The binder covered a surface of the target, a DUF4468 domain-containing protein from Vibrionaceae, where an acidic helix lay beside strands bearing aromatic and aliphatic side chains. Further aspartates bordered this hydrophobic patch.

Target sequence: MKFYLIFFLVFLSGCGTTAMNYQAKSMSISEAYDVMDEMVMTQHSNWKPDYFVITDKYLGWDYGSKSSGTVNAVAYNNVVFGSSSSTTKKVGERVYFYKINGVQLYDWKRKFKQWYIVSLTDENGKVIKHVLYTRSLSNAQKTVDALNVILSDRLGIK

The starting design was a 64-residue minibinder with two helices joined by a loop: SDYALPDFDRAEYQRLRRRLRAEIKAALARKFPGNSARELEQNLERSIAARYFRIYLKRERRRQ

The predicted pose of the binder on its target:
């Protein structure tokens, strides 16, 4: 009985995510597209898609149809994080702008390493999509900046 | 797209573009159907640029 309690405490304390406060900075829409392409398409192979598109109506990802193995995913504070050598996954994803309410930056301490995650959230604050996983805070902040510019443009918010 | 990077090689970029353009265009049209010709071309150019940028960053890391 005591070993179960100790095991659970160690497991829960080994992973931590926290929503971070960050005031987005401005940039041009053209620069925002360049930032998004760079950040999404140069992230770690665990999360990098084969294709990433920005359209008038949605953001799109295509991951192909490959890999086999075990998915290691951890959920904390209603945010799911993971890296994977997994068996077949969803081939692609689209997130329509009308479903997006905001952009949230998280820190994520994983295996004694600091990660930052940029996510799209809905009206209820639920994460719709993790857009970027990075070890660089400045890259995560630039991605928040770029996403806010794109969302403002597509949703007519100033 | 403006990839104003130090040591940007326009000739290398144009060779990559010529080699990959048809393949990437076909893939985008198949994977993201229903987009206008304008959107397809914009995302095509951005996909090629992103591919080149990743190659460039890998080279820069090797120089360091």
């Amino acid at each position: 009985m005591k070993f179960y309690l100790i095991f659970f405490l160690v497991f829960l304390s080994g992973c931590g995510t926290t929503a971070m406060n960050y005031q987005a900075k401005s940039m041009s829409i053209s620069e925002a597209y360049d930032v998004m392409d760079e950040m999404v398409m140069t992230q770690h192979s665990n999360w990098k898609p084969d294709y990433f598109v920005i359209t008038d109506k949605y953001l799109g990802w295509d991951y192909g149809s490959k890999s086999s193995g075990t998915v290691n995913a951890v959920a904390y504070n209603n945010v799911v994080f993971g890296s994977s050598s997994s068996t077949t996954k969803k081939v692609g994803e689209r997130v329509y702008f009308y479903k997006i309410n905001g952009v949230q930056l998280y820190d994520w301490k994983r295996k004694f390493k600091q990660w930052y995650i940029v996510s799209l959230t809905d009206e209820n604050g639920k994460v719709i999509k993790h857009v970027l996983y990075t070890r660089s805070l400045s890259n995560a902040q630039k991605t928040v900046d770029a996403l806010n510019v794109i969302l403002s443009d597509r949703l007519g918010i100033k | 797209s403006d990839y104003a990077l130090p040591d940007f090689d326009r000739a290398e970029y144009q060779r990559l573009r010529r080699r990959l353009r048809a393949e990437i265009k076909a893939a985008l049209a198949r994977k993201f159907p229903g987009n206008s010709a304008r959107e397809l071309e914009q995302n095509l150019e951005r996909s090629i640029a992103a591919r080149y940028f990743r190659i460039y960053l890998k080279r820069e890391r090797r120089r360091q």

All structures, and the effects of all changes, were computed rather than measured. Each trial changed the binder and was compared with the working design, the best up to that point.

## Trial 1: Glu39 and Leu57

Aspartate went in place of Glu39, which hydrogen-bonded to the backbone of target Asp56, and tyrosine in place of Leu57, which lay against target Thr42. The computed estimate was that binding stayed about the same, and the working design was retained. Asp39 preserved the hydrogen bond despite its shorter reach, while Tyr57 only grazed Thr42.

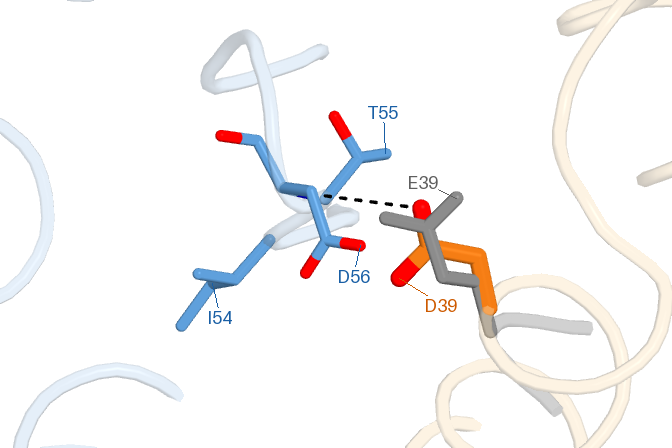
Aspartate (orange) in place of Glu39 (gray), with target Ile54, Thr55 and Asp56 (blue). In every panel, a dashed line is a polar contact in that particular model; a bond that most other predictions lack is treated as absent in the text.

## Trial 2: Lys31 and Phe32

Threonine went in place of Lys31, which formed a salt bridge with target Asp62, and arginine in place of Phe32, which rested on target Val53, Tyr58, Gly60, Trp61 and Asp62. The predicted effect was strongly unfavorable. The binder could no longer be placed reliably, plausibly because a charge pair was removed and a charge introduced onto a largely hydrophobic patch.

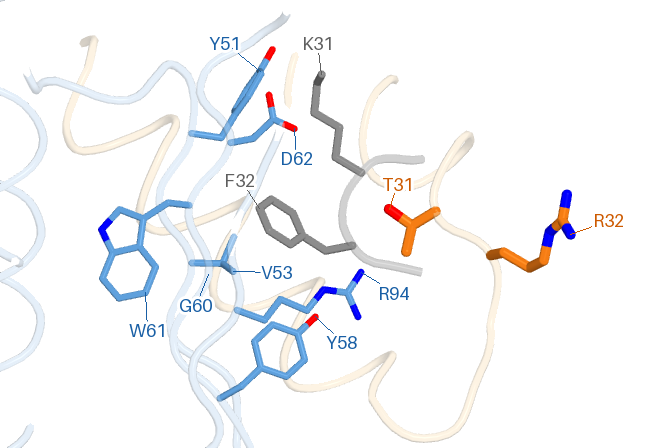
Thr31 and Arg32 overlaid on the earlier pose, near target Val53, Tyr58 and Asp62.

## Trial 3: Tyr56

Tryptophan went in place of Tyr56, which had no consistent contact with the target. Per the model, this probably lowered affinity. Trp56 found no partner either, and binder Arg46 gained a hydrogen bond to the backbone of target Ile54, so the contacts left the loss unexplained.

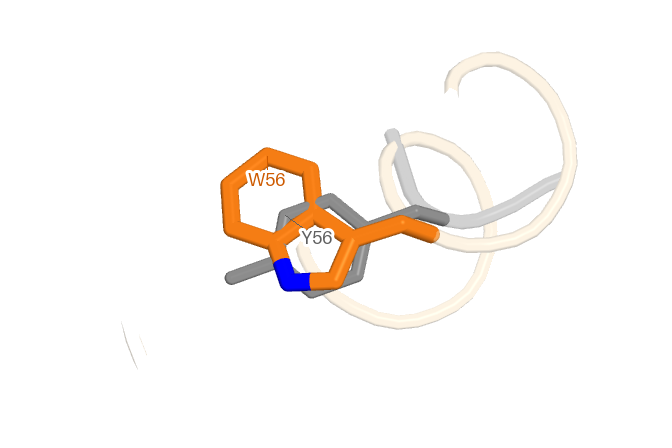
Tryptophan in place of binder Tyr56.

## Trial 4: Glu39 and Arg54

Tyrosine went in place of Glu39 and serine in place of Arg54, residues that hydrogen-bonded to the target backbone at Asp56 and Met41, respectively. The variant was predicted to underperform the working design. Both bonds disappeared, as did the salt bridge from binder Arg38 to Asp56, and these losses probably outweighed new packing elsewhere.

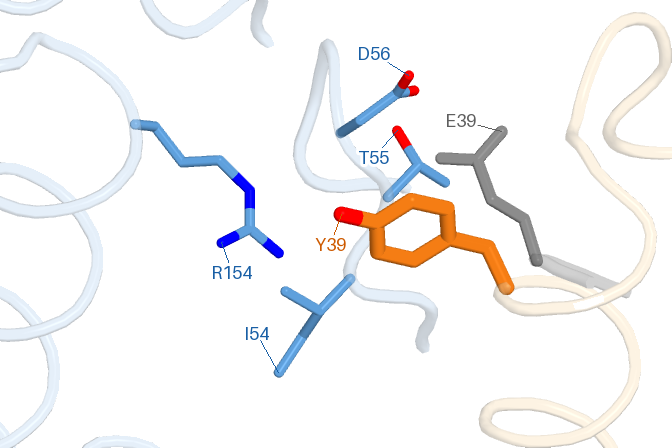
Tyrosine in place of Glu39, near target Thr55 and Asp56.

## Trial 5: Arg46

Glycine went in place of Arg46, which paired with target Asp37 and leaned on target Ile54. The expectation was much weaker binding. No dependable placement emerged. Glycine offers neither charge nor packing surface and tends to destabilize helices, any of which could have mattered.

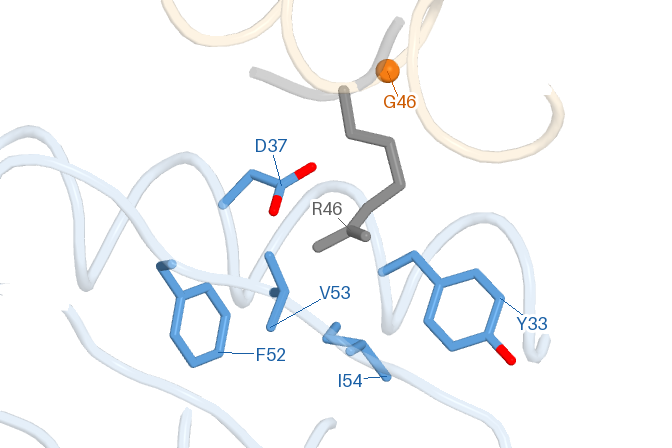
Glycine in place of Arg46, overlaid on the earlier pose near target Asp37 and Ile54.

## Trial 6: Ile24 and Arg51

Valine went in place of Ile24, which brushed target Tyr51, and lysine in place of binder Arg51, which brushed target Asp50 and Tyr51. The modelled effect was strongly unfavorable. The binder's position became uncertain, a result these light contacts did not explain.

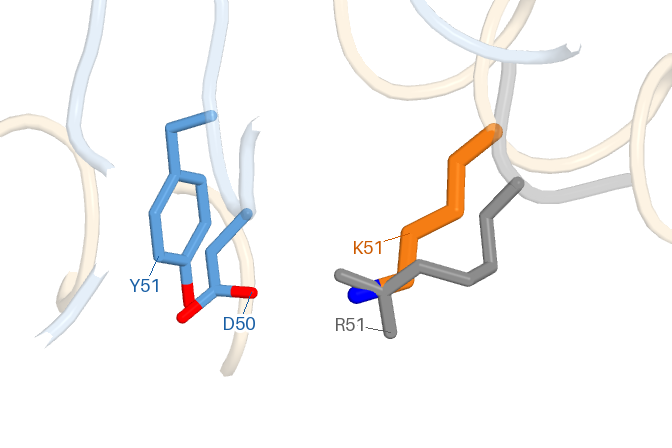
Lysine in place of Arg51, overlaid on the earlier pose near target Asp50 and Tyr51.

## Trial 7: Arg38

Lysine went in place of Arg38, the salt-bridge partner of target Asp56. According to the model, affinity probably fell sharply. The complex had no reliable arrangement. Positive charge alone seemed insufficient, perhaps because arginine reaches farther and can engage both oxygens of a carboxylate.

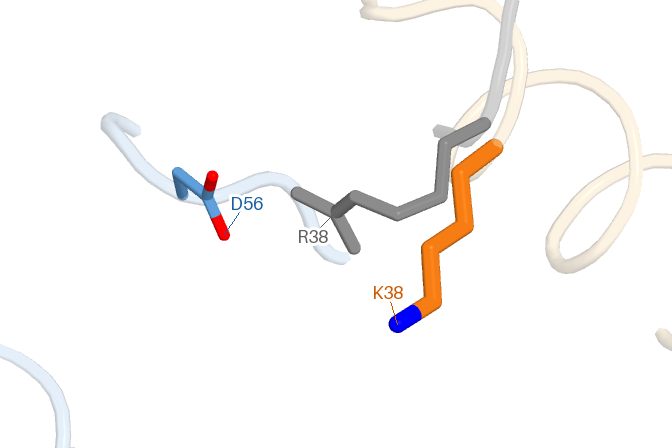
Lysine in place of Arg38, with target Asp56.

## Trial 8: Asn35

Leucine went in place of Asn35, a loop residue hydrogen-bonded to target Tyr58. In the prediction, this variant far outperformed the working design, and the change was carried forward. Leu35 gave up the bond and settled against target Thr55. Covering nonpolar surface may have been worth more than a hydrogen bond that water could also supply.

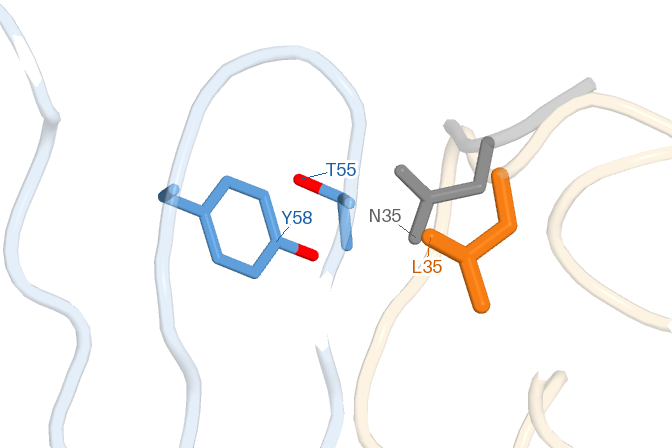
Leucine in place of Asn35, with target Thr55 and Tyr58.

## Trial 9: Phe53 and Arg54

Lysine went in place of Phe53, which touched target Glu38 and Thr42, and glutamate in place of Arg54, which sat against the similarly charged target Lys48. The computed estimate was stronger binding, and both changes were kept. Lys53 formed a salt bridge with Glu38, and Glu54 with Lys48. Better charge matching was the likely reason, though neither change was tested alone.

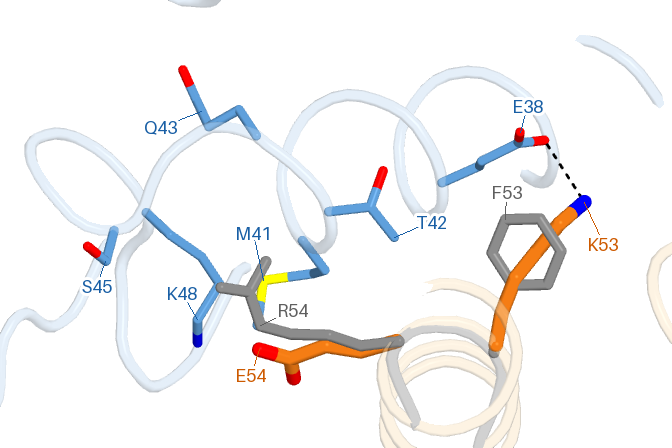
Lysine and glutamate in place of Phe53 and Arg54, near target Glu38 and Lys48.

## Trial 10: Tyr3 and Phe32

Lysine went in place of Tyr3, which lacked a lasting target contact, and threonine in place of Phe32, which covered the strand patch. The predicted effect was strongly unfavorable. No clear binding mode remained. Threonine was probably too small to stand in for the ring, although Lys3 may have contributed.

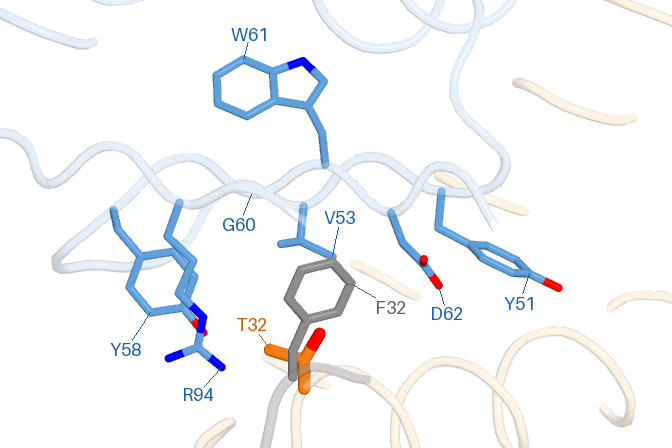
Threonine in place of Phe32, near target Val53, Tyr58 and Trp61.

## Trial 11: Lys31 and Arg46

Alanine went in place of Lys31 and methionine in place of Arg46, the respective partners of target Asp62 and Asp37. Per the model, affinity probably dropped steeply. The new residues still touched those aspartates but could not form salt bridges, suggesting that packing alone was a poor substitute.

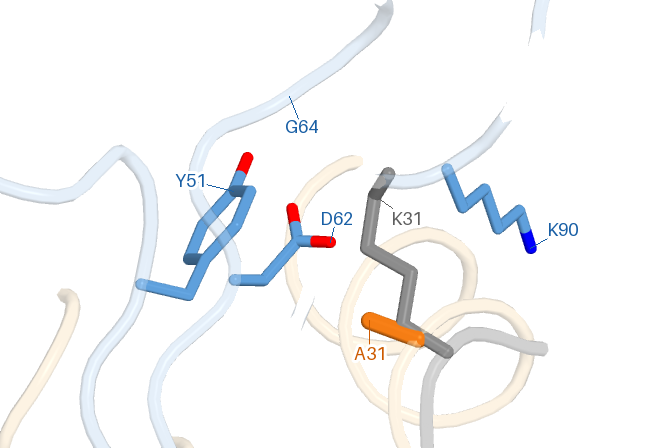
Alanine in place of Lys31, near target Tyr51 and Asp62.

## Trial 12: Asp2 and Leu44

Isoleucine went in place of Asp2 and threonine in place of Leu44, neither of which regularly touched the target. The variant was predicted to outperform the working design, and both changes were carried forward. The new residues also lacked steady contacts. Binder Ser1 gained a backbone hydrogen bond to target Asp34, hinting at an indirect benefit.

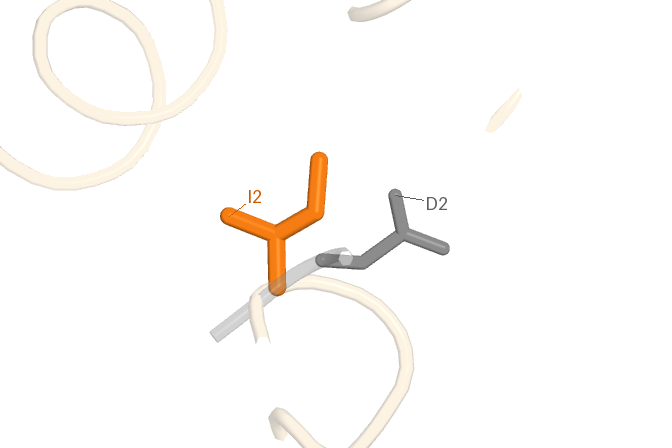
Isoleucine in place of binder Asp2.

## Trial 13: Phe32 and Asn43

Methionine went in place of Phe32 on the strand patch, and leucine in place of Asn43, which touched target Val53 and hydrogen-bonded to the backbone of target Ile54. Binding was expected to weaken greatly. The binder's placement became unreliable, perhaps through loss of the flat ring, the hydrogen-bonding amide or both.

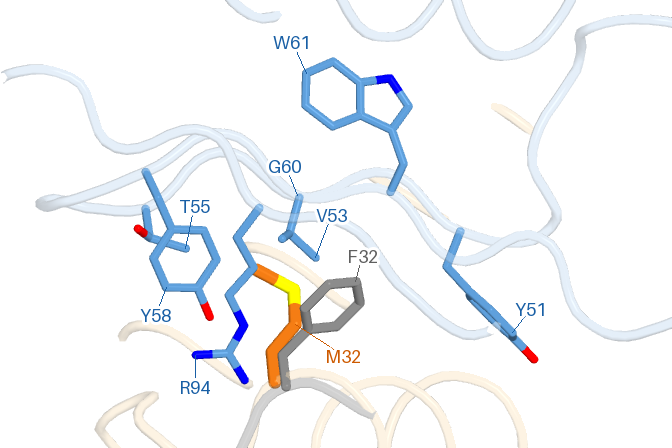
Methionine in place of Phe32, overlaid on the earlier pose near target Val53 and Tyr58.

## Trial 14: Ala27 and Ala50

Leucine went in place of Ala27, which touched target Tyr51, and glutamate in place of Ala50, which touched target Asp37 and Met41. The computed effect was unfavorable. Leu27 still met Tyr51, but Glu50 lost Met41 and brought negative charge beside Asp37. Repulsion was a plausible cause, though this trial did not isolate it.

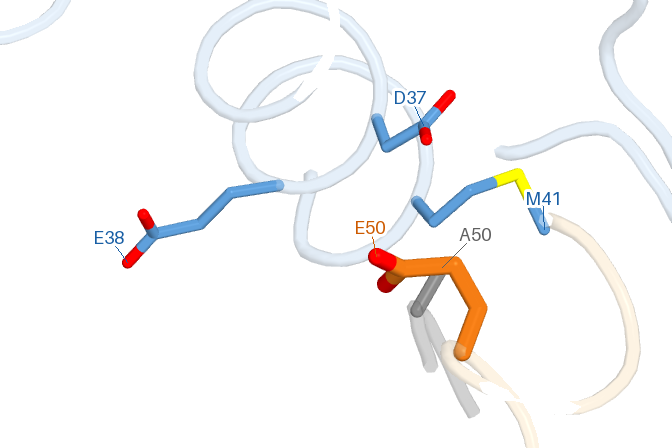
Glutamate in place of Ala50, with target Asp37, Glu38 and Met41.

## Trial 15: Arg38 and Arg46

Alanine went in place of Arg38 and leucine in place of Arg46, which paired with target Asp56 and Asp37, respectively. By the model's account, this probably lowered affinity. Ala38 fell out of contact, while Leu46 lay against target Tyr33, Asp34 and Asp37. The missing salt bridges were the likely cost, but did not explain why Lys38 had caused a larger drop in an earlier design.

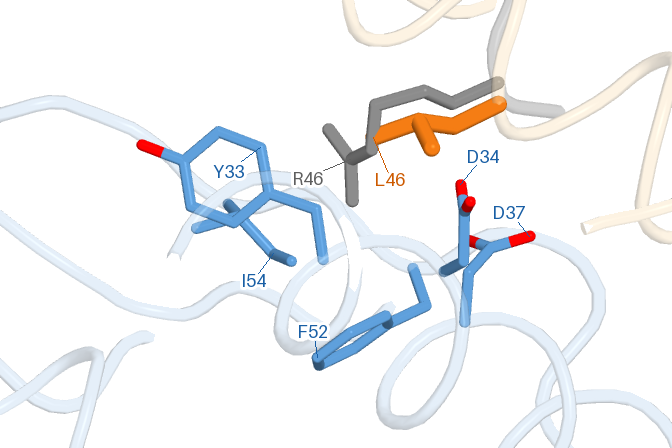
Leucine in place of Arg46, near target Tyr33, Asp34 and Asp37.

## Trial 16: Arg46

Tyrosine went in place of Arg46, which spanned target Asp37 and Ile54. As modelled, the variant underperformed the working design. Tyr46 contacted target Tyr33, Asp34 and Asp37, but this apparently did not repay the loss of the salt bridge and the Ile54 contact.

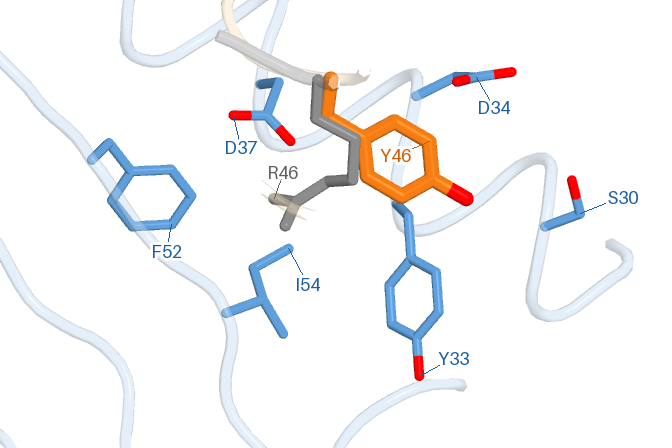
Tyrosine in place of Arg46, near target Tyr33, Asp37 and Ile54.

## Trial 17: Phe32 and Glu39

Tryptophan went in place of Phe32 on the strand patch, and phenylalanine in place of Glu39, which bonded to the backbone of target Asp56. The prediction was much weaker binding. Trp32 touched the same residues as before, whereas Phe39 lost the hydrogen bond and binder Arg38 lost its salt bridge. This cast suspicion on position 39 without clearing the bulkier tryptophan.

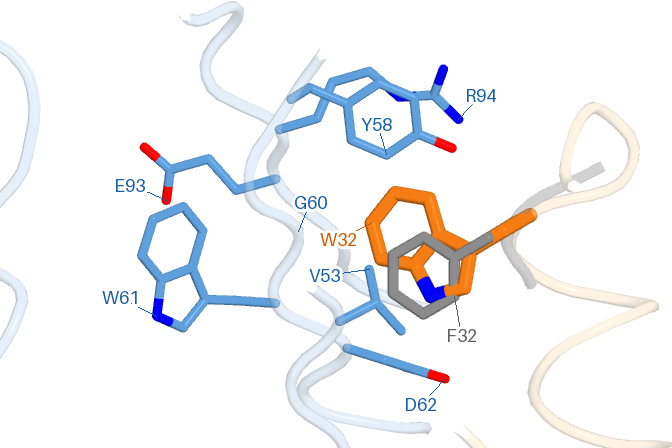
Tryptophan in place of Phe32, near target Val53, Tyr58 and Trp61.

## Trial 18: Glu39

Arginine went in place of Glu39, which touched target Thr55 and bonded to the backbone of target Asp56 despite that residue's negative charge. The predicted effect was strongly unfavorable. Arg39 formed a salt bridge with Asp56, but the backbone bond and binder Arg38's bridge vanished, and the new charge approached target Arg154. One new charge pair apparently cost a more useful network.

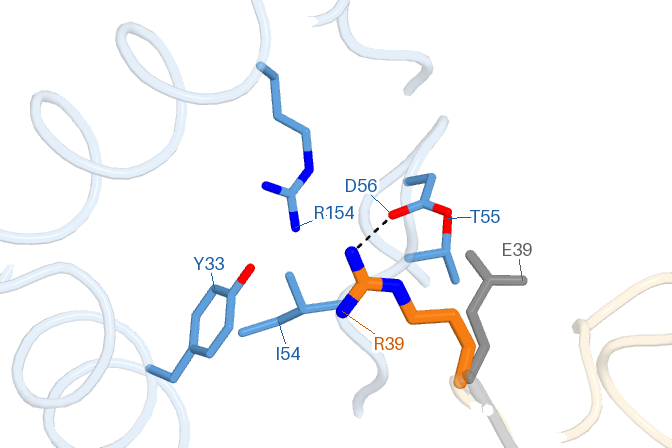
Arginine in place of Glu39, near target Asp56 and Arg154.

## What the predictions favored

The best design came from trial 12 and was predicted to bind far better than the start. It carried Ile2, Leu35, Thr44, Lys53 and Glu54.

Final sequence: SIYALPDFDRAEYQRLRRRLRAEIKAALARKFPGLSARELEQNTERSIAARYKEIYLKRERRRQ

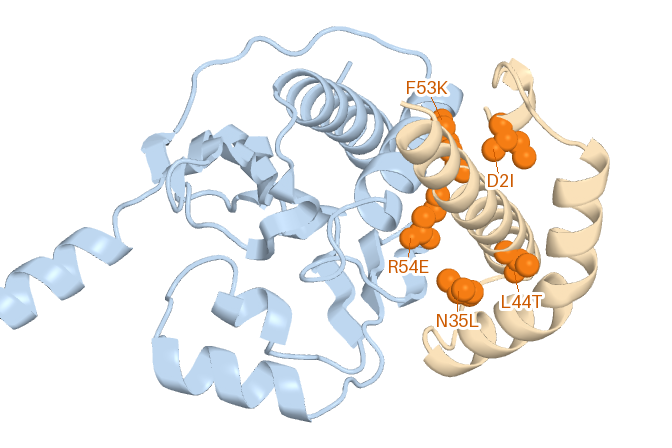
The final complex, with the target pale blue, the binder pale orange and the changed side chains as orange spheres.

Over the target's strands, the predictions favored phenylalanine at binder position 32 and leucine at 35, with Lys31 pairing with target Asp62. Binder Ile24, Ala27 and Leu28 supplied nonpolar contact with target Tyr51. Every replacement of Phe32 fared badly, although each came with another change.

Along the binder's second helix, they favored arginines at 38 and 46 for target Asp56 and Asp37, and side chains that hydrogen-bond to the target backbone: a carboxylate at 39 and, less certainly, asparagine at 43. Lys53 and Glu54 were favored as a pair facing target Glu38 and Lys48, though only the Lys53 salt bridge persisted in the final model.

The predictions argued against aromatic or positive residues at 39, uncharged residues at 46 and, tentatively, an acid at 50. They also cautioned against assuming that a conservative change, such as lysine in place of Arg38, would be harmless.